Scientist: How does a small helical binder cover a surface where hydrophobic side chains lie among charged ones? The target is human pleckstrin homology domain-containing family J member 1.

Target sequence: MRYNEKELQALSRQPAEMAAELGMRGPKKGSVLKRRLVKLVVNFLFYFRTDEAEPVGALLLERCRVVREEPGTFSISFIEDPERKYHFECSSEEQCQEWMEALRRASYEFMRRSLIFYRNEIRKVTGKDPLEQFGISEEARFQLSGLQA

Starting minibinder: SRLRELVEELLRYQFKLVLEPTVRRLAEFVIENASHPLSDDEIVEVYEILLRKVNEWFEENLDSMIDEVLDYVQQ

Predicted starting complex, target first:
Amino acid sequence: MRYNEKELQALSRQPAEMAAELGMRGPKKGSVLKRRLVKLVVNFLFYFRTDEAEPVGALLLERCRVVREEPGTFSISFIEDPERKYHFECSSEEQCQEWMEALRRASYEFMRRSLIFYRNEIRKVTGKDPLEQFGISEEARFQLSGLQA
Amino acid sequence: SRLRELVEELLRYQFKLVLEPTVRRLAEFVIENASHPLSDDEIVEVYEILLRKVNEWFEENLDSMIDEVLDYVQQ
Repeated sequence: MRYNEKELQALSRQPAEMAAELGMRGPKKGSVLKRRLVKLVVNFLFYFRTDEAEPVGALLLERCRVVREEPGTFSISFIEDPERKYHFECSSEEQCQEWMEALRRASYEFMRRSLIFYRNEIRKVTGKDPLEQFGISEEARFQLSGLQA
Repeated sequence: SRLRELVEELLRYQFKLVLEPTVRRLAEFVIENASHPLSDDEIVEVYEILLRKVNEWFEENLDSMIDEVLDYVQQ
């Protein structure tokens, strides 16, 4: 799914699920740790210079890995571009764990698996699929999601 | 209840997955059918307004949607 700059600006201004000032370092050789305001909005991680309204950049949380590096530090890397790795330094191990959990739960893959899980749990309890009787099969729905993603 | 909680989680995850593509389609329609070409700032505002309105609509209607799904799956 492709996003334009104007759409990303609008998304970055939405209420965050989680936000904090973190140390952040990009993948470029010689990059240094900088203070960034980091905001999690749905499946995007925006980062800002501390007093600016426009984001420096955004990470789409799709096909990525969130990994503990050292105590209080985690990284986000992307499966299809392993050299694209971002490091984050939290103020505590507890904050690090909270961020890692939130980021993993915000990934596209996690949200999709969660939707399927809850659909199946309802079916187990009721014997009914809340979506199938409206003409959308599980298989067809995956095809539509793939086209829209 | 347990069932109500499951339906709420289903609806919240469904909403998260469709929010952005839904807003994009609505925004593109507004932009393409405006009576005059919109500036960059106006386009950002269209996205912001639609994101806010769709989120507000979902939260305002969530309990009603849960009730409707519960009625359906318990028949």

Colleague: All structures and binding effects here come from computation, not from experiment. The binder's first helix lays L6, L10, Y13 and L17 along a target helix bearing M111, L115, Y118 and I122. Its second helix meets the target's N-terminal helix and, farther along, the loop around target P130. Binder R24, D40 and E48 form salt bridges with target E7, K6 and R13, respectively.

Scientist: What do L51Y and V73L do in the second helix?

Colleague: They are expected to leave affinity about the same. Binder Y51 keeps target L11 and Q14, but gives up A10 and hydrogen-bonds to E7. Binder L73 stays against target I122, K128 and P130 while losing T126. The gains and losses may cancel, and the starting design remains the parent sequence.

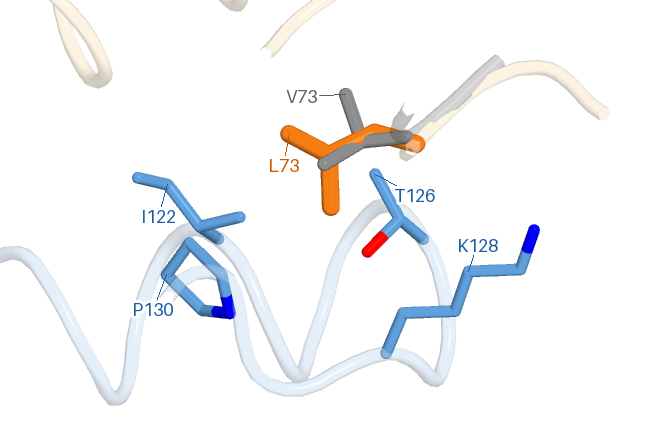
V73L beside target I122, T126, K128 and P130, with the old side chain gray, the new one orange and target residues blue. Each close-up shows one of several predicted models, with close polar atoms joined by dashes; the text follows the consensus of the predictions, so the two can differ.

Scientist: And V7W, R24N and Q75I together?

Colleague: This mutant is expected to reduce affinity and is set aside. Binder W7 touches target I122 as valine does, N24 still meets target E7 but has no charge for a salt bridge, and terminal I75 finds no lasting partner. Binder Y13 and L17 also lose target L115. Either loss could matter, but no substitution can be singled out.

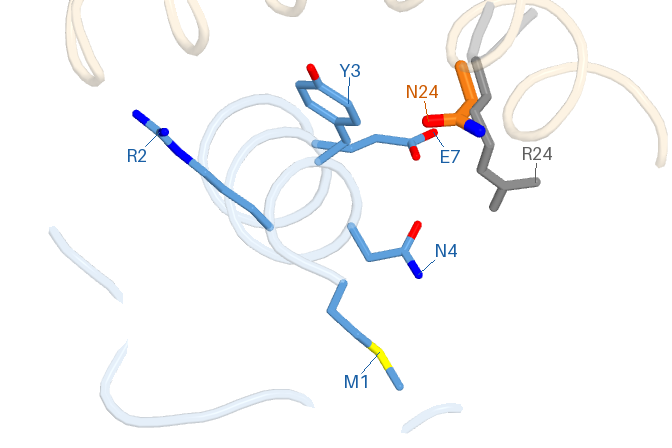
R24N with target M1, R2, Y3, N4 and E7.

Scientist: What about E48Y alone?

Colleague: Little change in affinity is expected, so the parent sequence stays. The tyrosine lies against target R13, giving up the salt bridge and the contact with target A10. An aromatic ring can sit well against arginine, which may compensate.

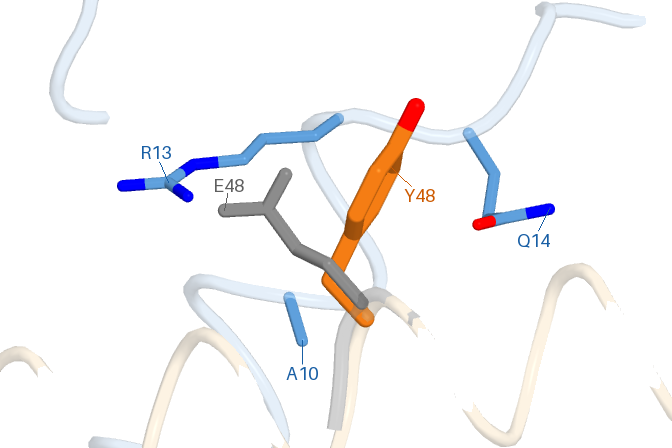
E48Y near target A10, R13 and Q14.

Scientist: How does V54W, also in the second helix, fare?

Colleague: It is expected to enhance affinity, and W54 enters the parent sequence. Neither valine nor tryptophan touches the target consistently in this comparison, so direct contacts do not explain the gain.

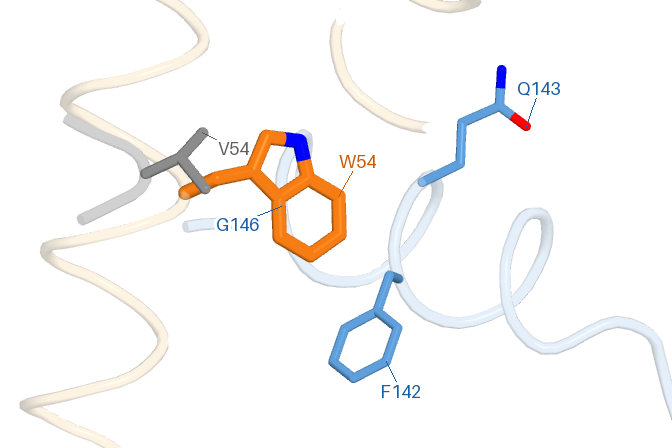
V54W with target F142, Q143 and G146.

Scientist: What happens with E48W and E68W on that helix?

Colleague: The pair is expected to hurt and is not kept. Binder W48 rests on target R13 and Q14 without the salt bridge, while W68 reaches target Q133 and F134, where glutamate only grazes Q133. Meanwhile, binder Y47 loses target A10 and binder L51 loses target Q14. The large rings may disturb neighboring packing.

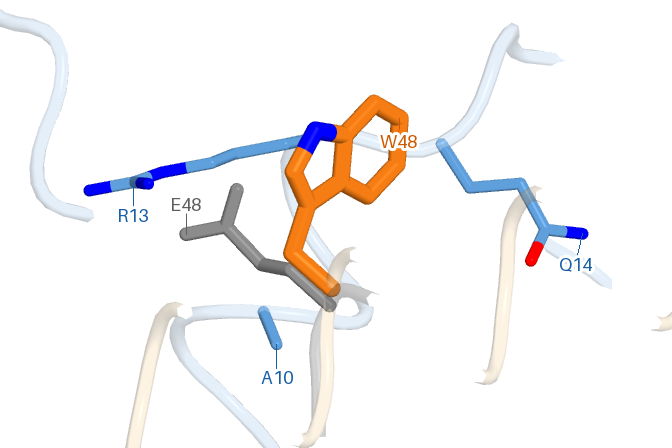
E48W beside target A10, R13 and Q14.

Scientist: What of L6M, F15H and H36Y?

Colleague: Together they are expected to help, and all three join the parent sequence. Binder M6 meets the same target residues as leucine: Y118, E121 and I122. Binder positions 15, in the first helix, and 36, in the loop, have no persistent target contact before or after. Flexible methionine might fit better, but the contacts do not reveal which substitution matters.

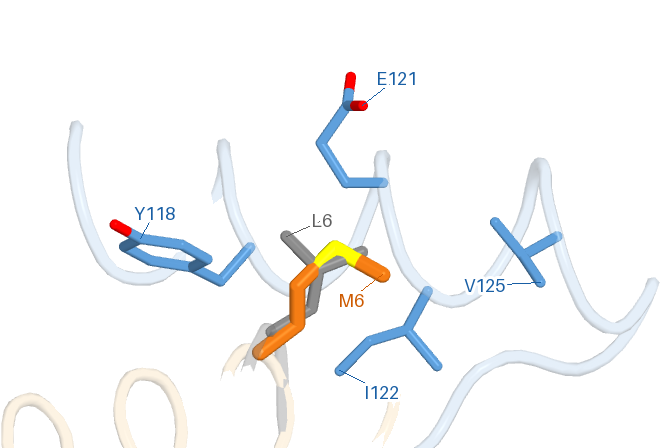
L6M among target Y118, E121, I122 and V125.

Scientist: And L10W with L19V, in the first helix?

Colleague: They are expected to reduce affinity greatly, so both leucines stay. Binder L10 nestles among target L115, Y118, R119, I122, P130 and L131. Tryptophan keeps these and adds target F134, but the binder shifts and its M6 loses target I122. Binder V19 also drops a faint contact with target V42. The indole may be too bulky here, although its effect is not isolated.

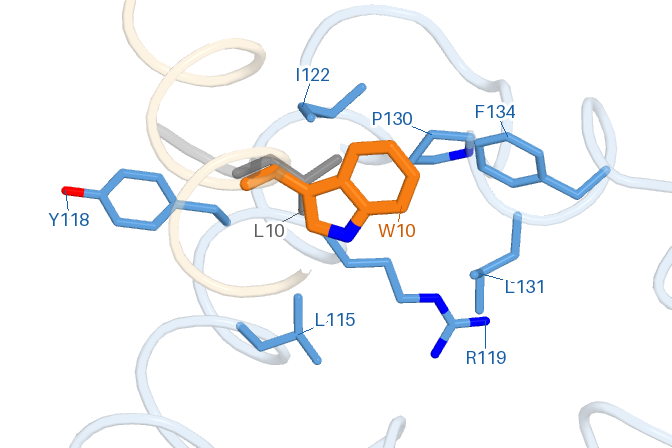
L10W, with the old binder superimposed on the new pose, among target L115, Y118, R119, I122, P130, L131 and F134.

Scientist: What does V73L do by itself?

Colleague: It is expected to neither help nor hurt, and is not adopted. Leucine adds target I122 to valine's contacts with T126, K128 and P130. Binder V7 loses that same I122, so the longer side chain may simply redistribute the packing.

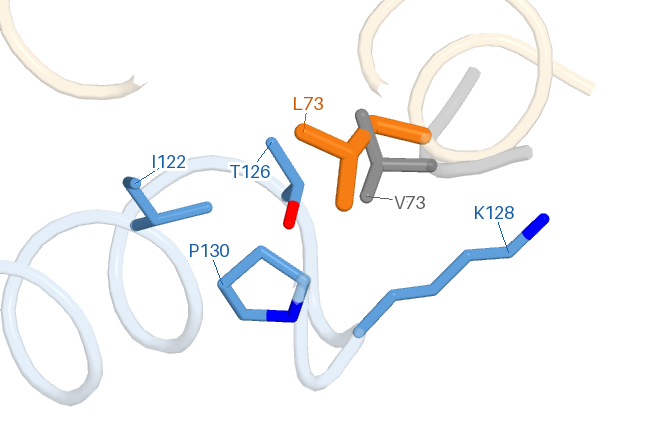
V73L against target I122, T126, K128 and P130.

Scientist: How about M6F with R24S?

Colleague: This mutant is expected to hurt badly and is dropped. In the parent sequence, M6 lies on target Y118, E121 and I122, and R24 pairs with target E7. The mutant cannot be placed reliably on the target, so there are no trustworthy new contacts to explain the result or divide the blame.

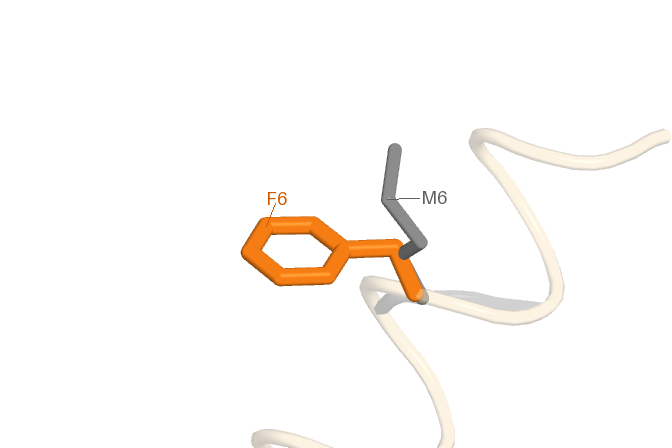
M6F, with the old binder superimposed on the new pose and no target residue near enough to draw.

Scientist: What follows from V18T and L26R in the first helix?

Colleague: They are expected to enhance affinity slightly, and both are carried forward. Binder position 18 has no stable target contact either way, while R26 just brushes target Q148, which leucine does not. The binder shifts, and its L17 loses target F142. Polar side chains may suit these peripheral positions, but the contacts offer little explanation.

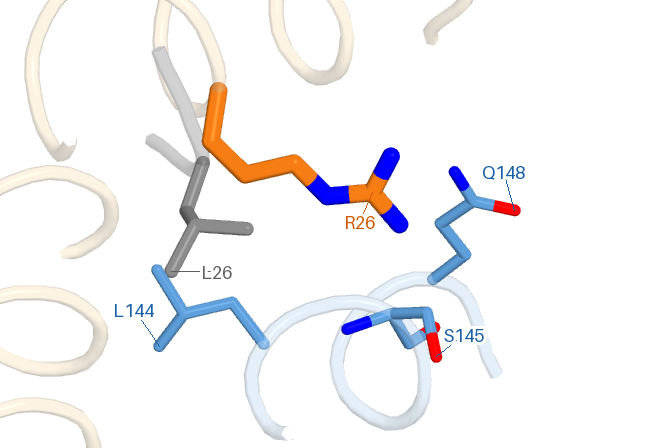
L26R near target L144, S145 and Q148.

Scientist: And E48W combined with Y72H?

Colleague: That combination is expected to reduce affinity, so the parent sequence stands. Binder W48 touches target R13 without the charge pairing. Near the binder's C-terminus, H72 keeps target Q133, loses K128, and trades tyrosine's hydrogen bond to E132 for one to the D129 backbone. Both mutants containing W48 fare worse, which casts suspicion on it, but each carries another substitution.

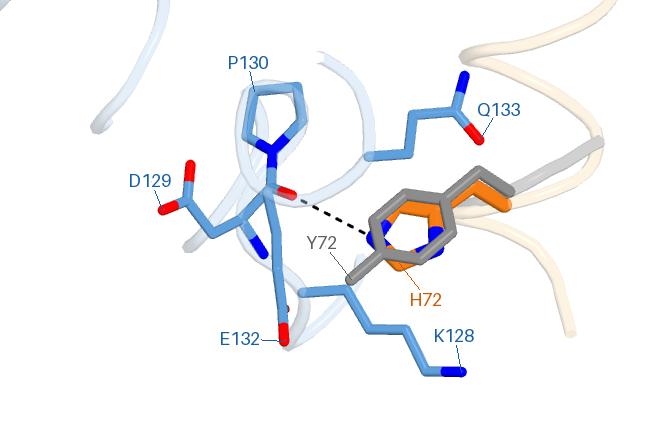
Y72H beside target K128, D129, P130, E132 and Q133.

Scientist: What about L51I and N55K, a helical turn apart?

Colleague: They are expected to hurt slightly and are left out. Binder I51 retains target A10, L11 and Q14. Binder K55 skims target Q14, as asparagine does, and also P15. Elsewhere, binder E20 loses target Y3, and binder R24 loses a hydrogen bond to the target R2 backbone. Isoleucine's branching close to the backbone might subtly alter the fit.

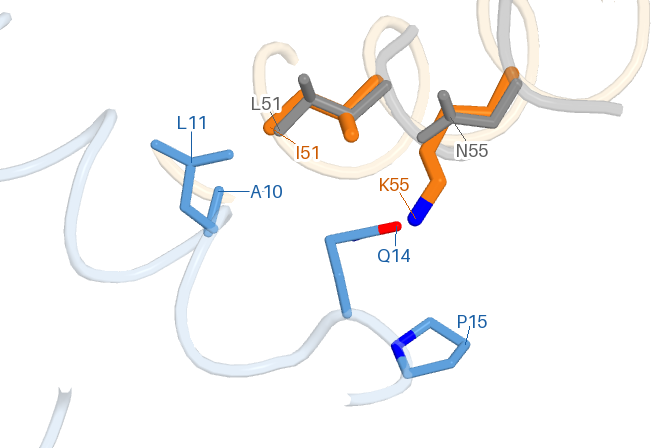
L51I and N55K with target A10, L11, Q14 and P15.

Scientist: How does L17F fare alone?

Colleague: It is expected to reduce affinity, so L17 stays. Leucine fits against target Y108, M111 and L115, whereas phenylalanine keeps Y108 and exchanges the other two for R112. The rigid ring probably fits this hydrophobic patch less well.

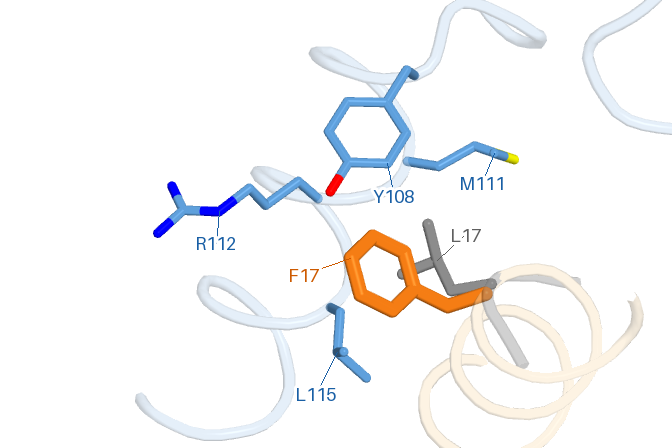
L17F among target Y108, M111, R112 and L115.

Scientist: What do R24F and D40W do, one on each helix?

Colleague: Affinity is expected to hold roughly steady, and neither is kept. Both salt bridges disappear, as does the hydrogen bond to target R2. Instead, binder F24 lies against target Y3, E7 and L11, and binder W40 against target E5 and K6. New packing plausibly offsets the lost polar interactions.

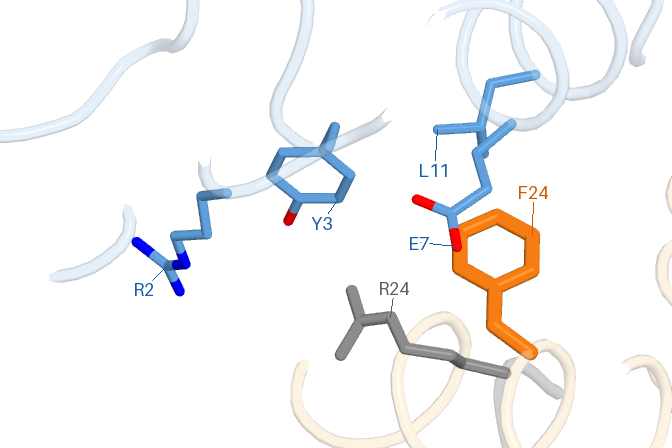
R24F near target R2, Y3, E7 and L11.

Scientist: And T22D, R24I and M65L?

Colleague: These are expected to make little difference, leaving the parent sequence unchanged. Binder I24 replaces arginine's polar bonds with packing against target Y3 and E7. Binder D22, unlike threonine, reaches target F142 and E138, though the latter shares its negative charge. Binder L65 only grazes target I136, as methionine does. Added packing may balance the less favorable charges.

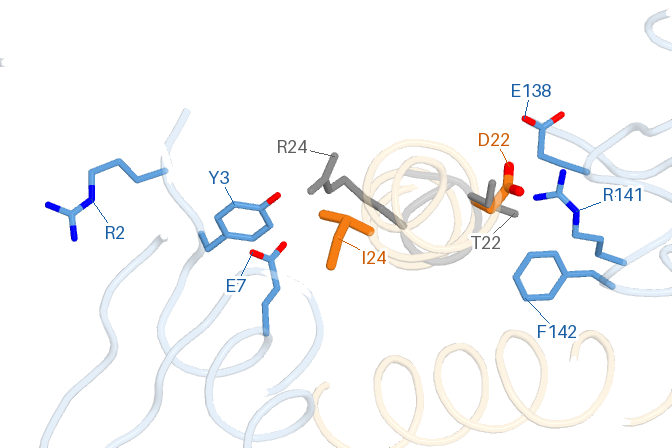
R24I and T22D with target R2, Y3, E7, E138, R141 and F142.

Scientist: What does L10F do?

Colleague: It is expected to be about neutral and is not retained. Phenylalanine keeps target L115, R119, I122, P130 and L131, but loses Y118. This pocket apparently accommodates a ring smaller than tryptophan's, without any advantage over leucine.

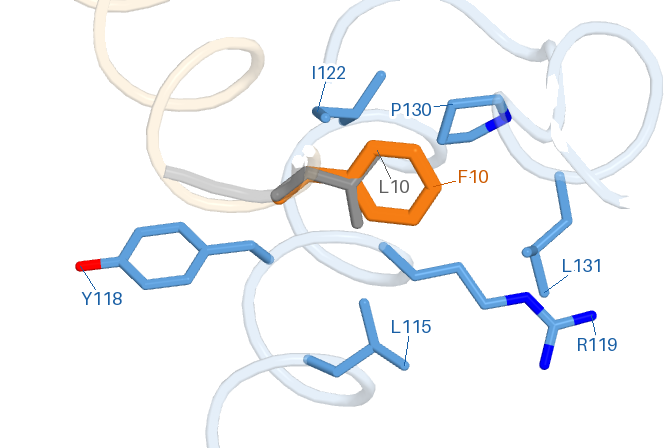
L10F among target L115, Y118, R119, I122, P130 and L131.

Scientist: Which design comes out best overall?

Colleague: The one carrying L6M, F15H, V18T, L26R, H36Y and V54W. Together these are expected to enhance affinity greatly over the start, and the interface is predicted with confidence. In this complex, binder W54 does touch target R141.

Final sequence: SRLREMVEELLRYQHKLTLEPTVRRRAEFVIENASYPLSDDEIVEVYEILLRKWNEWFEENLDSMIDEVLDYVQQ

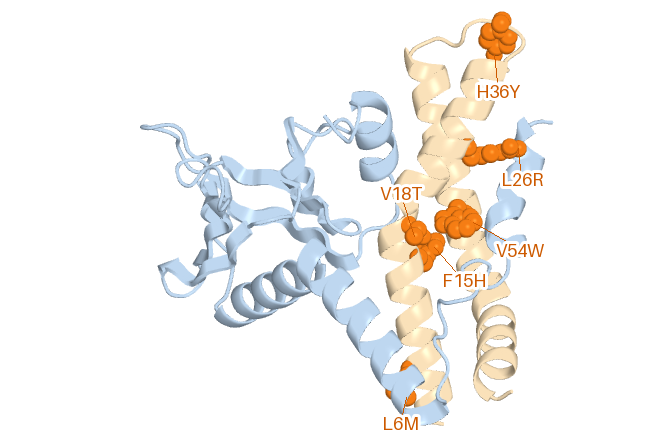
The final complex, with the target pale blue, the binder pale orange and side chains that differ from the start as orange spheres.

Scientist: So what does this target want from a binder?

Colleague: The predictions favor a hydrophobic stripe of binder L3, M6, V7, L10, Y13 and L17 along the target surface from Y108 to T126. Position 17 prefers leucine to phenylalanine, while position 10 accepts either. On the second helix, binder V44, Y47 and L51 cover the target's N-terminal helix, and binder V69, Y72 and V73 meet the loop around target P130. Tryptophan is favored at binder position 54, the only gain traceable to a single substitution.

Binder R24, D40 and E48 supply complementary charges, though mutants with F24, I24, W40 or Y48 suggest that packing can stand in for them. The predictions argue against F17 and, less certainly because these come with other substitutions, against W10, F6, W48 and small polar residues at position 24. A larger side chain that touches more of the target is not, on that ground alone, expected to help.